# A helical minibinder against L-rhamnose mutarotase

Our starting design was a 65-residue minibinder that lay against L-rhamnose mutarotase from Actinomycetes, mainly along the binder's second helix. All the structures and binding outcomes here were computed, and none was measured.

Target sequence: MQRYGSVIRIPQSHREQFERHHANVWPEVLKVLHDSNIRNFSMYRYGELLFEYLEYVGNDFESDMKKASENPKNIEWRNLIAPLLERVEEATPSEHWHIIPEVFHVD

Starting binder: QRERERLAQIRRLRRMIPATEEEVREVYAAAARGEVSRSRLAAAIINWYFYSGYLKDRLRALLAQ

Predicted structure:
């Protein structure tokens, strides 16, 4: 099992729309998350920062992400949400969500 | 005004997409050499399958306008 935390910017102008979408995430997207072996997926907003935590419980992360990326409803959702978000300053030009180090963990 | 902004966005995406894909390939190669963390590789996988796909869809939509 792998734990990932990440951060992105959510500009104030997009906050209401982003939160409205996540108040009613499409069932097909929730199924894709589950089928991709993602568990305990949470997002936290502080100001214009959005933090994501998830656990991966599968055996082949790349294979699971590839399959998820090909799902038509997941593609539609991605294209709806991605324009609302901006990378943080620390992210490389190729990053959208910026993965951040885990500094402490206990079961 | 809108057409100028649309054309500027198209030019930016035409630069960003190859740059994104090249950076991802570099991270994969570094991972094969044991030179990058598991987290960095996971980020590259996500960027390859989700972010580059989004950029391409965005470009396609702008070209269709």
């Amino acid at each position: 099992m792998q734990r990932y935390g990440s951060v992105i910017r959510i500009p104030q102008s997009h906050r209401e729309q982003f939160e409205r979408h996540h108040a009613n995430v499409w069932p097909e997207v929730l199924k894709v998350l589950h089928d991709s072996n993602i568990r305990n997926f949470s997002m936290y907003r502080y100001g214009e920062l959005l933090f994501e935590y998830l656990e991966y419980v599968g055996n082949d992360f790349e294979s699971d992400m590839k399959k998820a990326s090909e799902n038509p409803k997941n593609i539609e959702w991605r294209n709806l949400i991605a324009p609302l978000l901006e990378r943080v300053e620390e992210a490389t030009p190729s990053e959208h969500w910026h993965i951040i180090p885990e500094v402490f963990h206990v079961d | 005004q809108r057409e100028r902004e649309r054309l500027a966005q198209i030019r930016r995406l035409r630069r960003m997409i190859p740059a994104t894909e090249e950076e991802v390939r570099e991270v994969y190669a570094a991972a094969a050499r044991g030179e990058v963390s598991r987290s960095r590789l996971a980020a590259a996988i996500i960027n390859w399958y989700f972010y580059s796909g989004y950029l391409k869809d965005r470009l396609r939509a702008l070209l269709a306008q």

On that helix, Ala42, Ile45 and Ile46 gathered around the target's Phe61, while Tyr49 and Phe50 covered the target helix between Glu62 and Ser69. The binder's Asn47 and Tyr51 faced a target loop containing Ser94, Glu95 and His96, and its Tyr54 and Asp57 met the target's Arg78 and Asn79. From the first helix, Thr20 and Glu23 reached the same loop, and Tyr28 reached the target's Glu62. Each mutant was compared with the baseline, meaning the best design up to that point.

1. According to the structural model, S39I left binding unaffected. On the second helix, serine had only grazed the target's Tyr4 and Ile99, whereas isoleucine rested against Ile99. The added nonpolar contact brought no evident benefit, and the starting design remained the baseline.

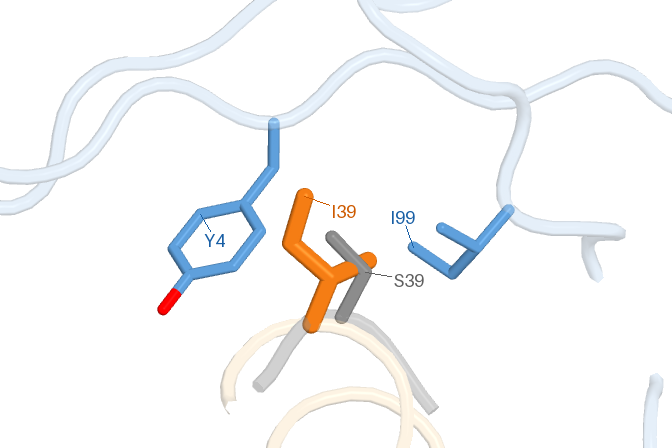
S39I beside target Tyr4 and Ile99, with the old side chain gray, the new one orange and target residues blue. Dashes in these pictures mark polar contacts in a single prediction; a bond that most other predictions lack is treated as absent in the text.

2. Checked in silico, T20I looked like an upgrade. Both side chains at this first-helix position lay against the target's Ser94, so the contacts did not explain the gain, though a nonpolar group may have suited the spot better than a hydroxyl. Ile20 was carried forward.

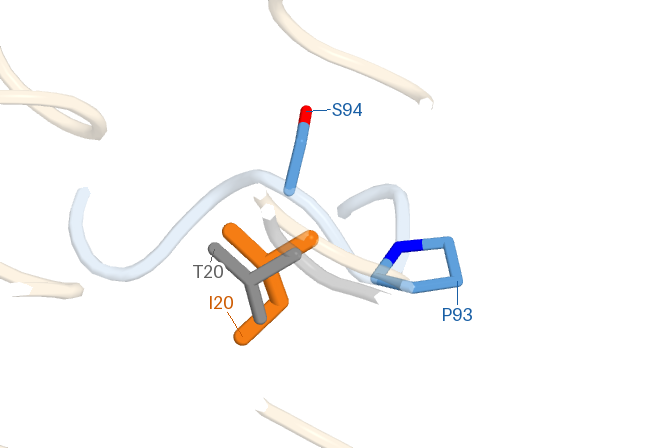
T20I beside target Pro93 and Ser94.

3. With V24E, predicted binding appeared unchanged. Valine on the first helix had brushed the target's Ser94, and glutamate found no lasting partner, suggesting that this position contributed little to the interface. Valine stayed.

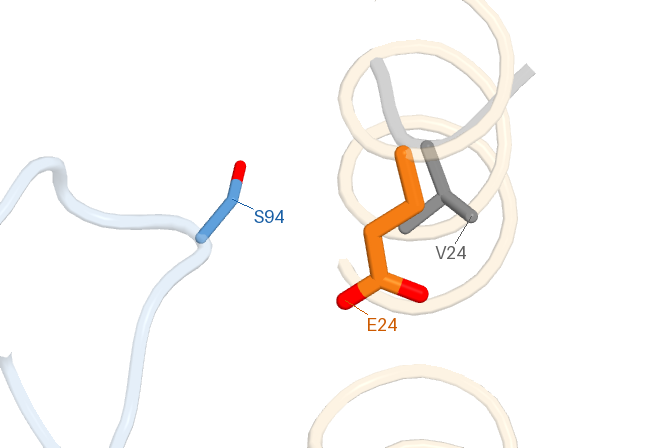
V24E with target Ser94.

4. The I20A mutant was a comparable hit to the baseline in the predictions. Alanine still touched the target's Ser94, so isoleucine's bulk seemed unnecessary, and the earlier gain may have come from losing threonine's hydroxyl. The baseline kept Ile20.

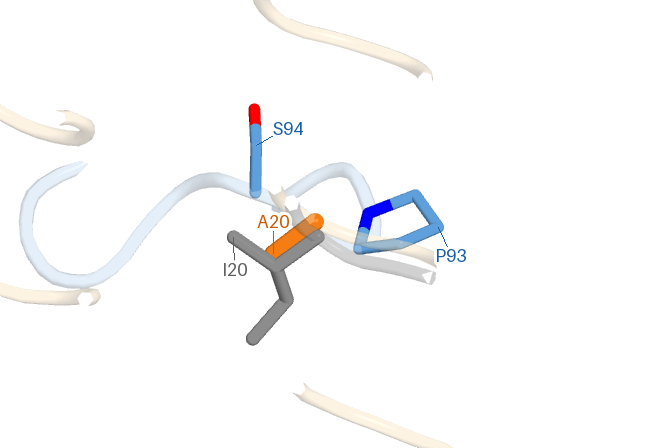
I20A with target Pro93 and Ser94.

5. In the model, F50V made little difference to binding. The second-helix phenylalanine had spanned the target's Met65, Ala68, Ser69 and Arg78, while valine reached only Arg78. That broad contact apparently mattered less than its size suggested. Phe50 was retained.

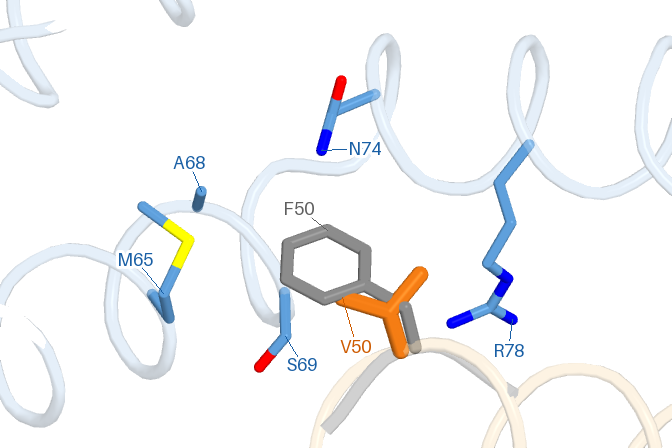
F50V among target Met65, Ala68, Ser69 and Arg78.

6. On computation, Y28K looked like an improvement. The first-helix tyrosine had leaned on the target's Glu62 and hydrogen-bonded to it, and lysine formed a salt bridge instead. A positive charge probably suited that carboxylate better than a neutral hydroxyl did. Lys28 joined the baseline.

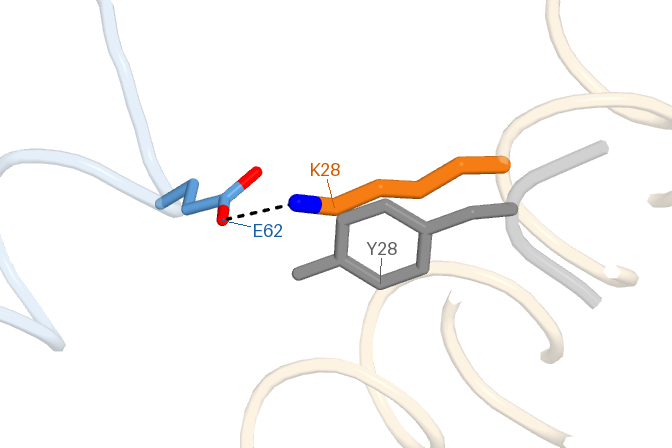
Y28K beside target Glu62.

7. In the presence of F50W, modelled binding appeared unaffected. Despite its larger ring system, tryptophan kept only the contact with the target's Arg78, giving up Met65, Ala68 and Ser69. More bulk did not mean more packing, and phenylalanine stayed.

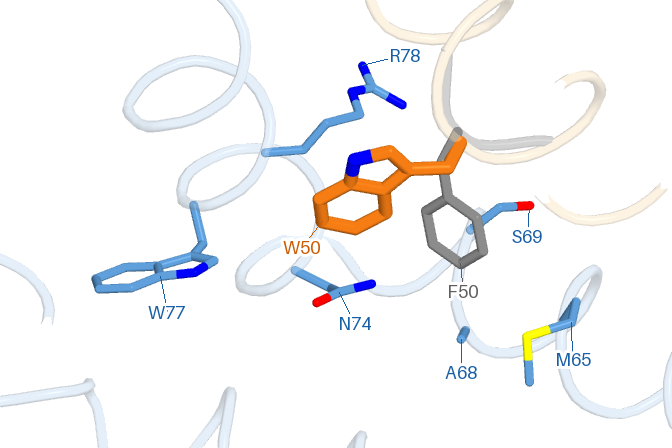
F50W among target Met65, Ala68, Ser69, Trp77 and Arg78.

8. The binder with I46R was predicted to be a stronger hit than the baseline. Isoleucine, in the second helix, had rested on the target's Phe61. Arginine preserved that contact, reached the target's Met65 and formed a salt bridge with Glu52 on a target strand. A site with an acid beside its nonpolar residues may have preferred a partly polar side chain to a pure hydrocarbon. Arg46 was adopted.

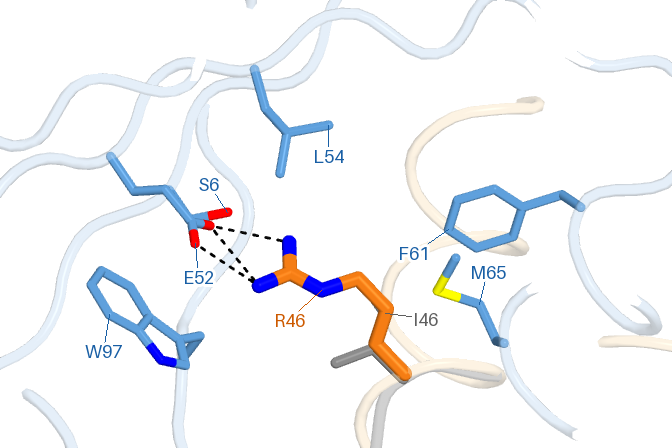
I46R among target Glu52, Leu54, Phe61, Met65 and Trp97.

9. According to the model, N47G increased binding. This second-helix asparagine had hydrogen-bonded to the target backbone at Ser94 and His96, whereas glycine scarcely reached Ser94. However, the binder's Glu23 lost its proximity to the like-charged target Glu95, met Pro93, and gained hydrogen bonds to Thr92 and the Ser94 backbone. Removing a side chain may have let the first helix settle better against this loop. Gly47 was carried forward.

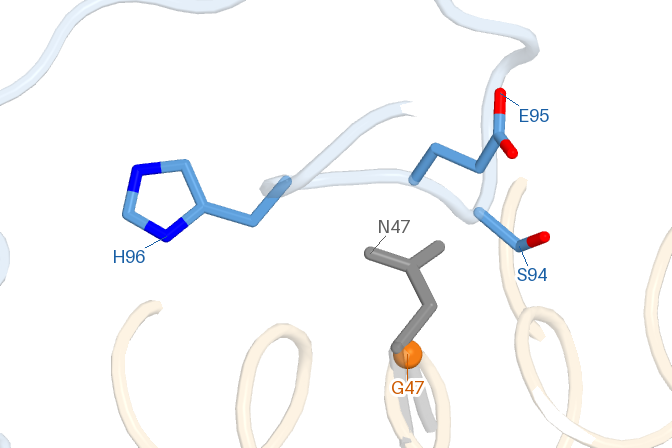
N47G beside target Ser94, Glu95 and His96.

10. Tested in silico, R38D looked like a wash. Arginine, early in the second helix, had hydrogen-bonded to the target's Gln2. Aspartate still touched Gln2 but bonded to the target's Tyr4, so one polar contact may have replaced another despite the reversed charge. Arg38 remained.

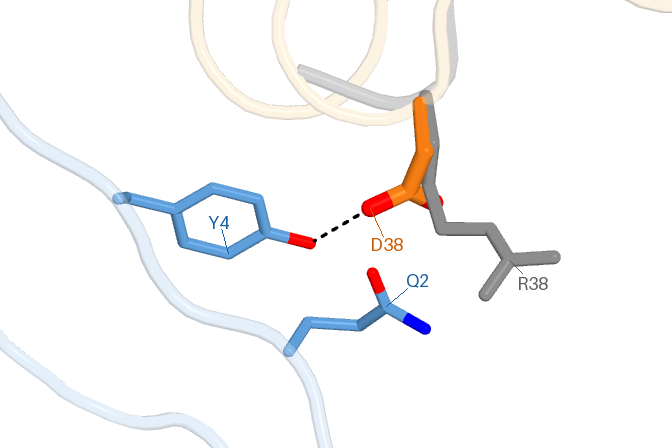
R38D beside target Gln2 and Tyr4.

11. With G53Q, computed binding appeared much the same. The second-helix glycine had made a backbone hydrogen bond to the target's Arg78, which glutamine only skimmed. The binder's Tyr51 picked up contact with the target's Ser94, possibly offsetting the loss. Glycine stayed.

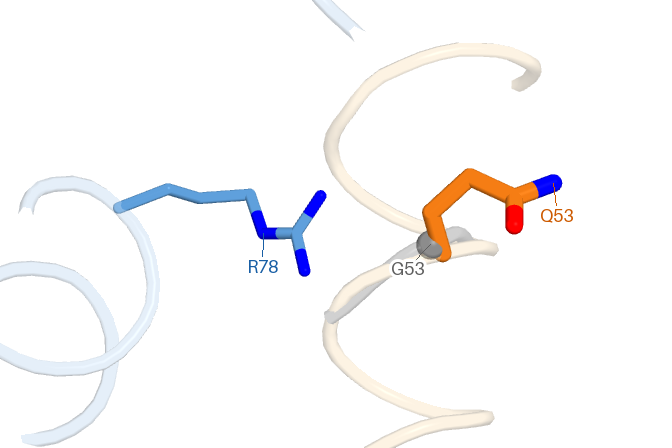
G53Q with target Arg78.

12. The F50S mutant was predicted to be on a par with the baseline. Serine lost the ring's contacts with the target's Met65, Ala68 and Ser69 and hardly met Arg78. With valine, tryptophan and serine all tolerated, this position seemed to demand neither bulk nor a nonpolar group. The baseline was unchanged.

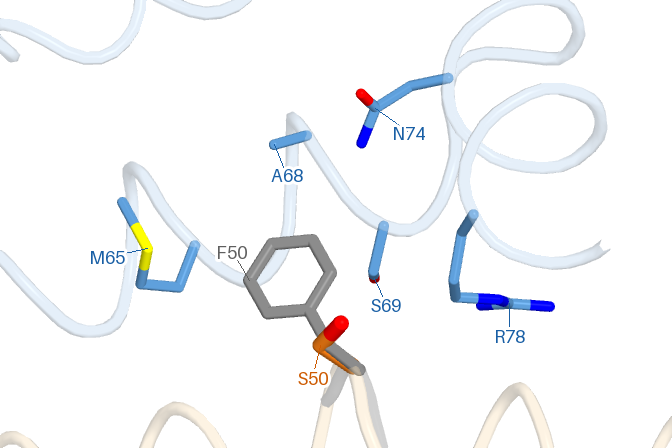
F50S among target Met65, Ala68, Ser69 and Arg78.

13. In the structural model, Y51S decreased binding sharply. The second-helix tyrosine had nestled against the target's Arg87, Glu95 and His96, while serine managed only a glancing contact with His96. The binder's Phe50 also shifted, leaving the target's Met65, Ala68 and Ser69 for Ala82 and His96. The tyrosine ring probably both filled space against the loop and helped seat the helix. Tyr51 was kept.

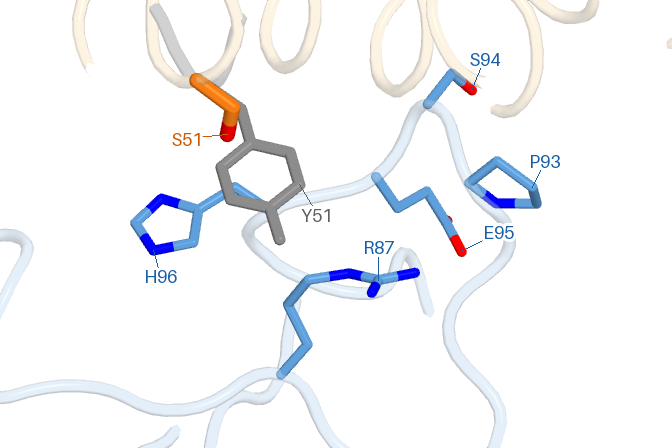
Y51S among target Arg87, Ser94, Glu95 and His96.

14. Checked computationally, R46T looked neutral. Threonine lost the salt bridge to the target's Glu52 and only brushed Phe61, so the bridge was hard to credit for arginine's earlier gain. Both arginine and threonine carry a polar group that isoleucine lacks, which may have mattered more. Arg46 stayed.

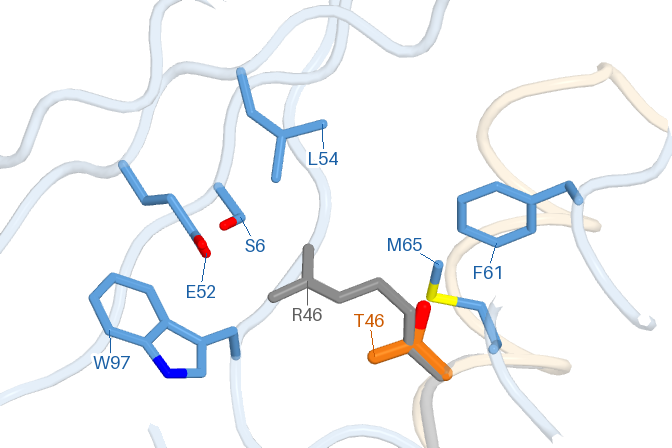
R46T among target Glu52, Leu54, Phe61, Met65 and Trp97.

15. In the presence of R38N, predicted binding appeared unaltered. Asparagine touched and hydrogen-bonded to the target's Gln2, as arginine had. Positive, negative and neutral polar residues had now fared alike, suggesting that charge mattered little here. Arginine was retained.

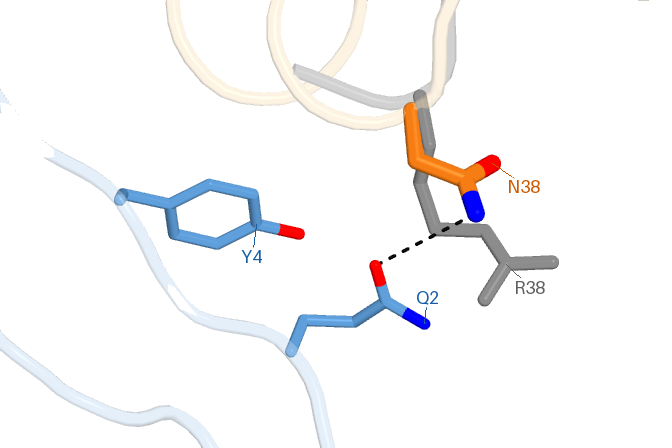
R38N with target Gln2 and Tyr4.

16. The binder with A44V was computed to be a similar hit to the baseline. Both residues at this second-helix position sat at the fringe of the target's Ser94, so the extra methyl groups apparently found nothing to fill. Alanine remained.

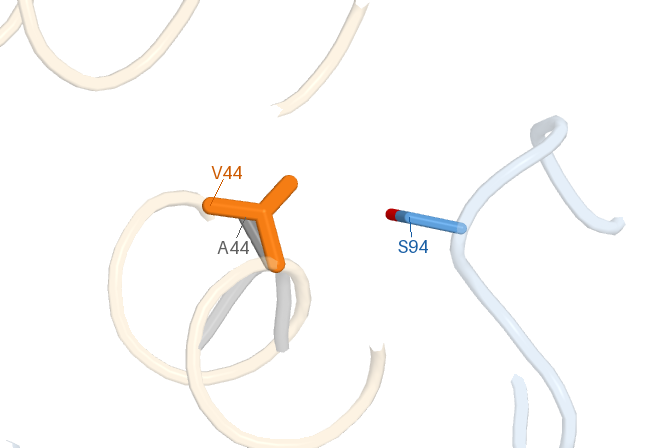
A44V beside target Ser94.

17. According to the model, Y49F left binding about where it was. Without its hydroxyl, the second-helix ring lost a hydrogen bond to the target's Glu62, but still lay across Glu62, Lys66 and Ser69 and added Met65. The hydroxyl seemed dispensable, and the baseline kept Tyr49.

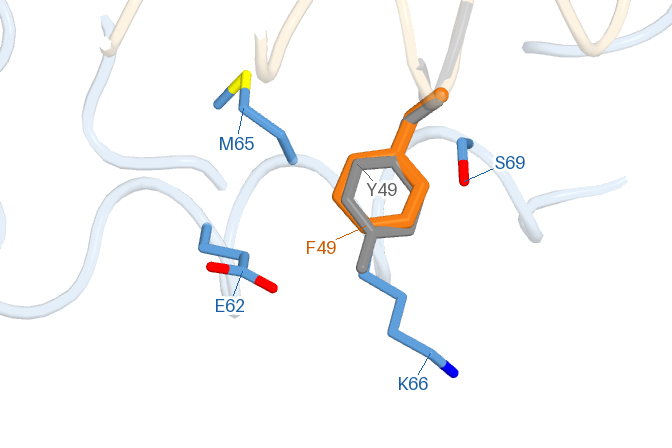
Y49F among target Glu62, Met65, Lys66 and Ser69.

The best design overall carried T20I, Y28K, I46R and N47G. It was predicted to bind far better than the start, and its interface was modelled with confidence.

Final binder: QRERERLAQIRRLRRMIPAIEEEVREVKAAAARGEVSRSRLAAAIRGWYFYSGYLKDRLRALLAQ

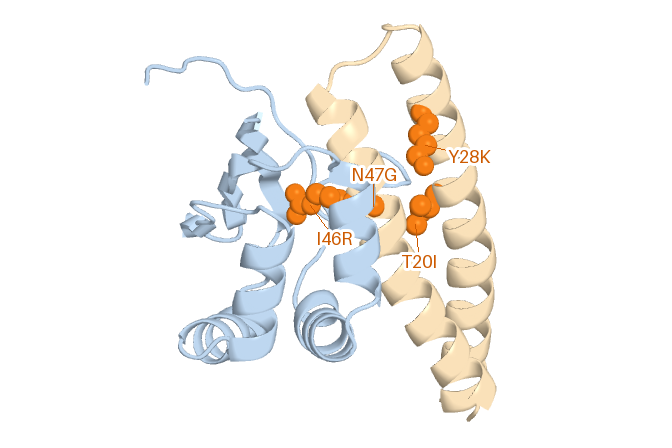
The final complex, with the target pale blue, the binder pale orange and side chains that differ from the start as orange spheres.

So what did this target want? The predictions favored a helix laid between the target's Phe61 surface and its Ser94 loop. The clearest requirement was at binder position 51, where tyrosine's large ring against the loop did far better than serine. The binder's Ala42 and Ile45 covered the target's Phe61, and its Tyr54 and Asp57 engaged the target's Arg78, although those positions were never varied.

The predictions also favored lysine at binder position 28, opposite the target's Glu62, and a side chain with some polarity at 46, near the target's Glu52. Facing the loop, they preferred a nonpolar residue at 20, large or small, and glycine at 47, with the binder's Glu23 supplying hydrogen bonds. Position 38 accepted varied polar residues, 49 accepted either ring tried, and 50 was forgiving despite its broad contact.

The things to avoid, on these predictions, were shrinking Tyr51 to a small polar residue and, more tentatively, crowding the loop at position 47 or leaving a binder acid close to the target's Glu95. Extra bulk at binder positions 39, 44, 50 and 53 brought no expected gain.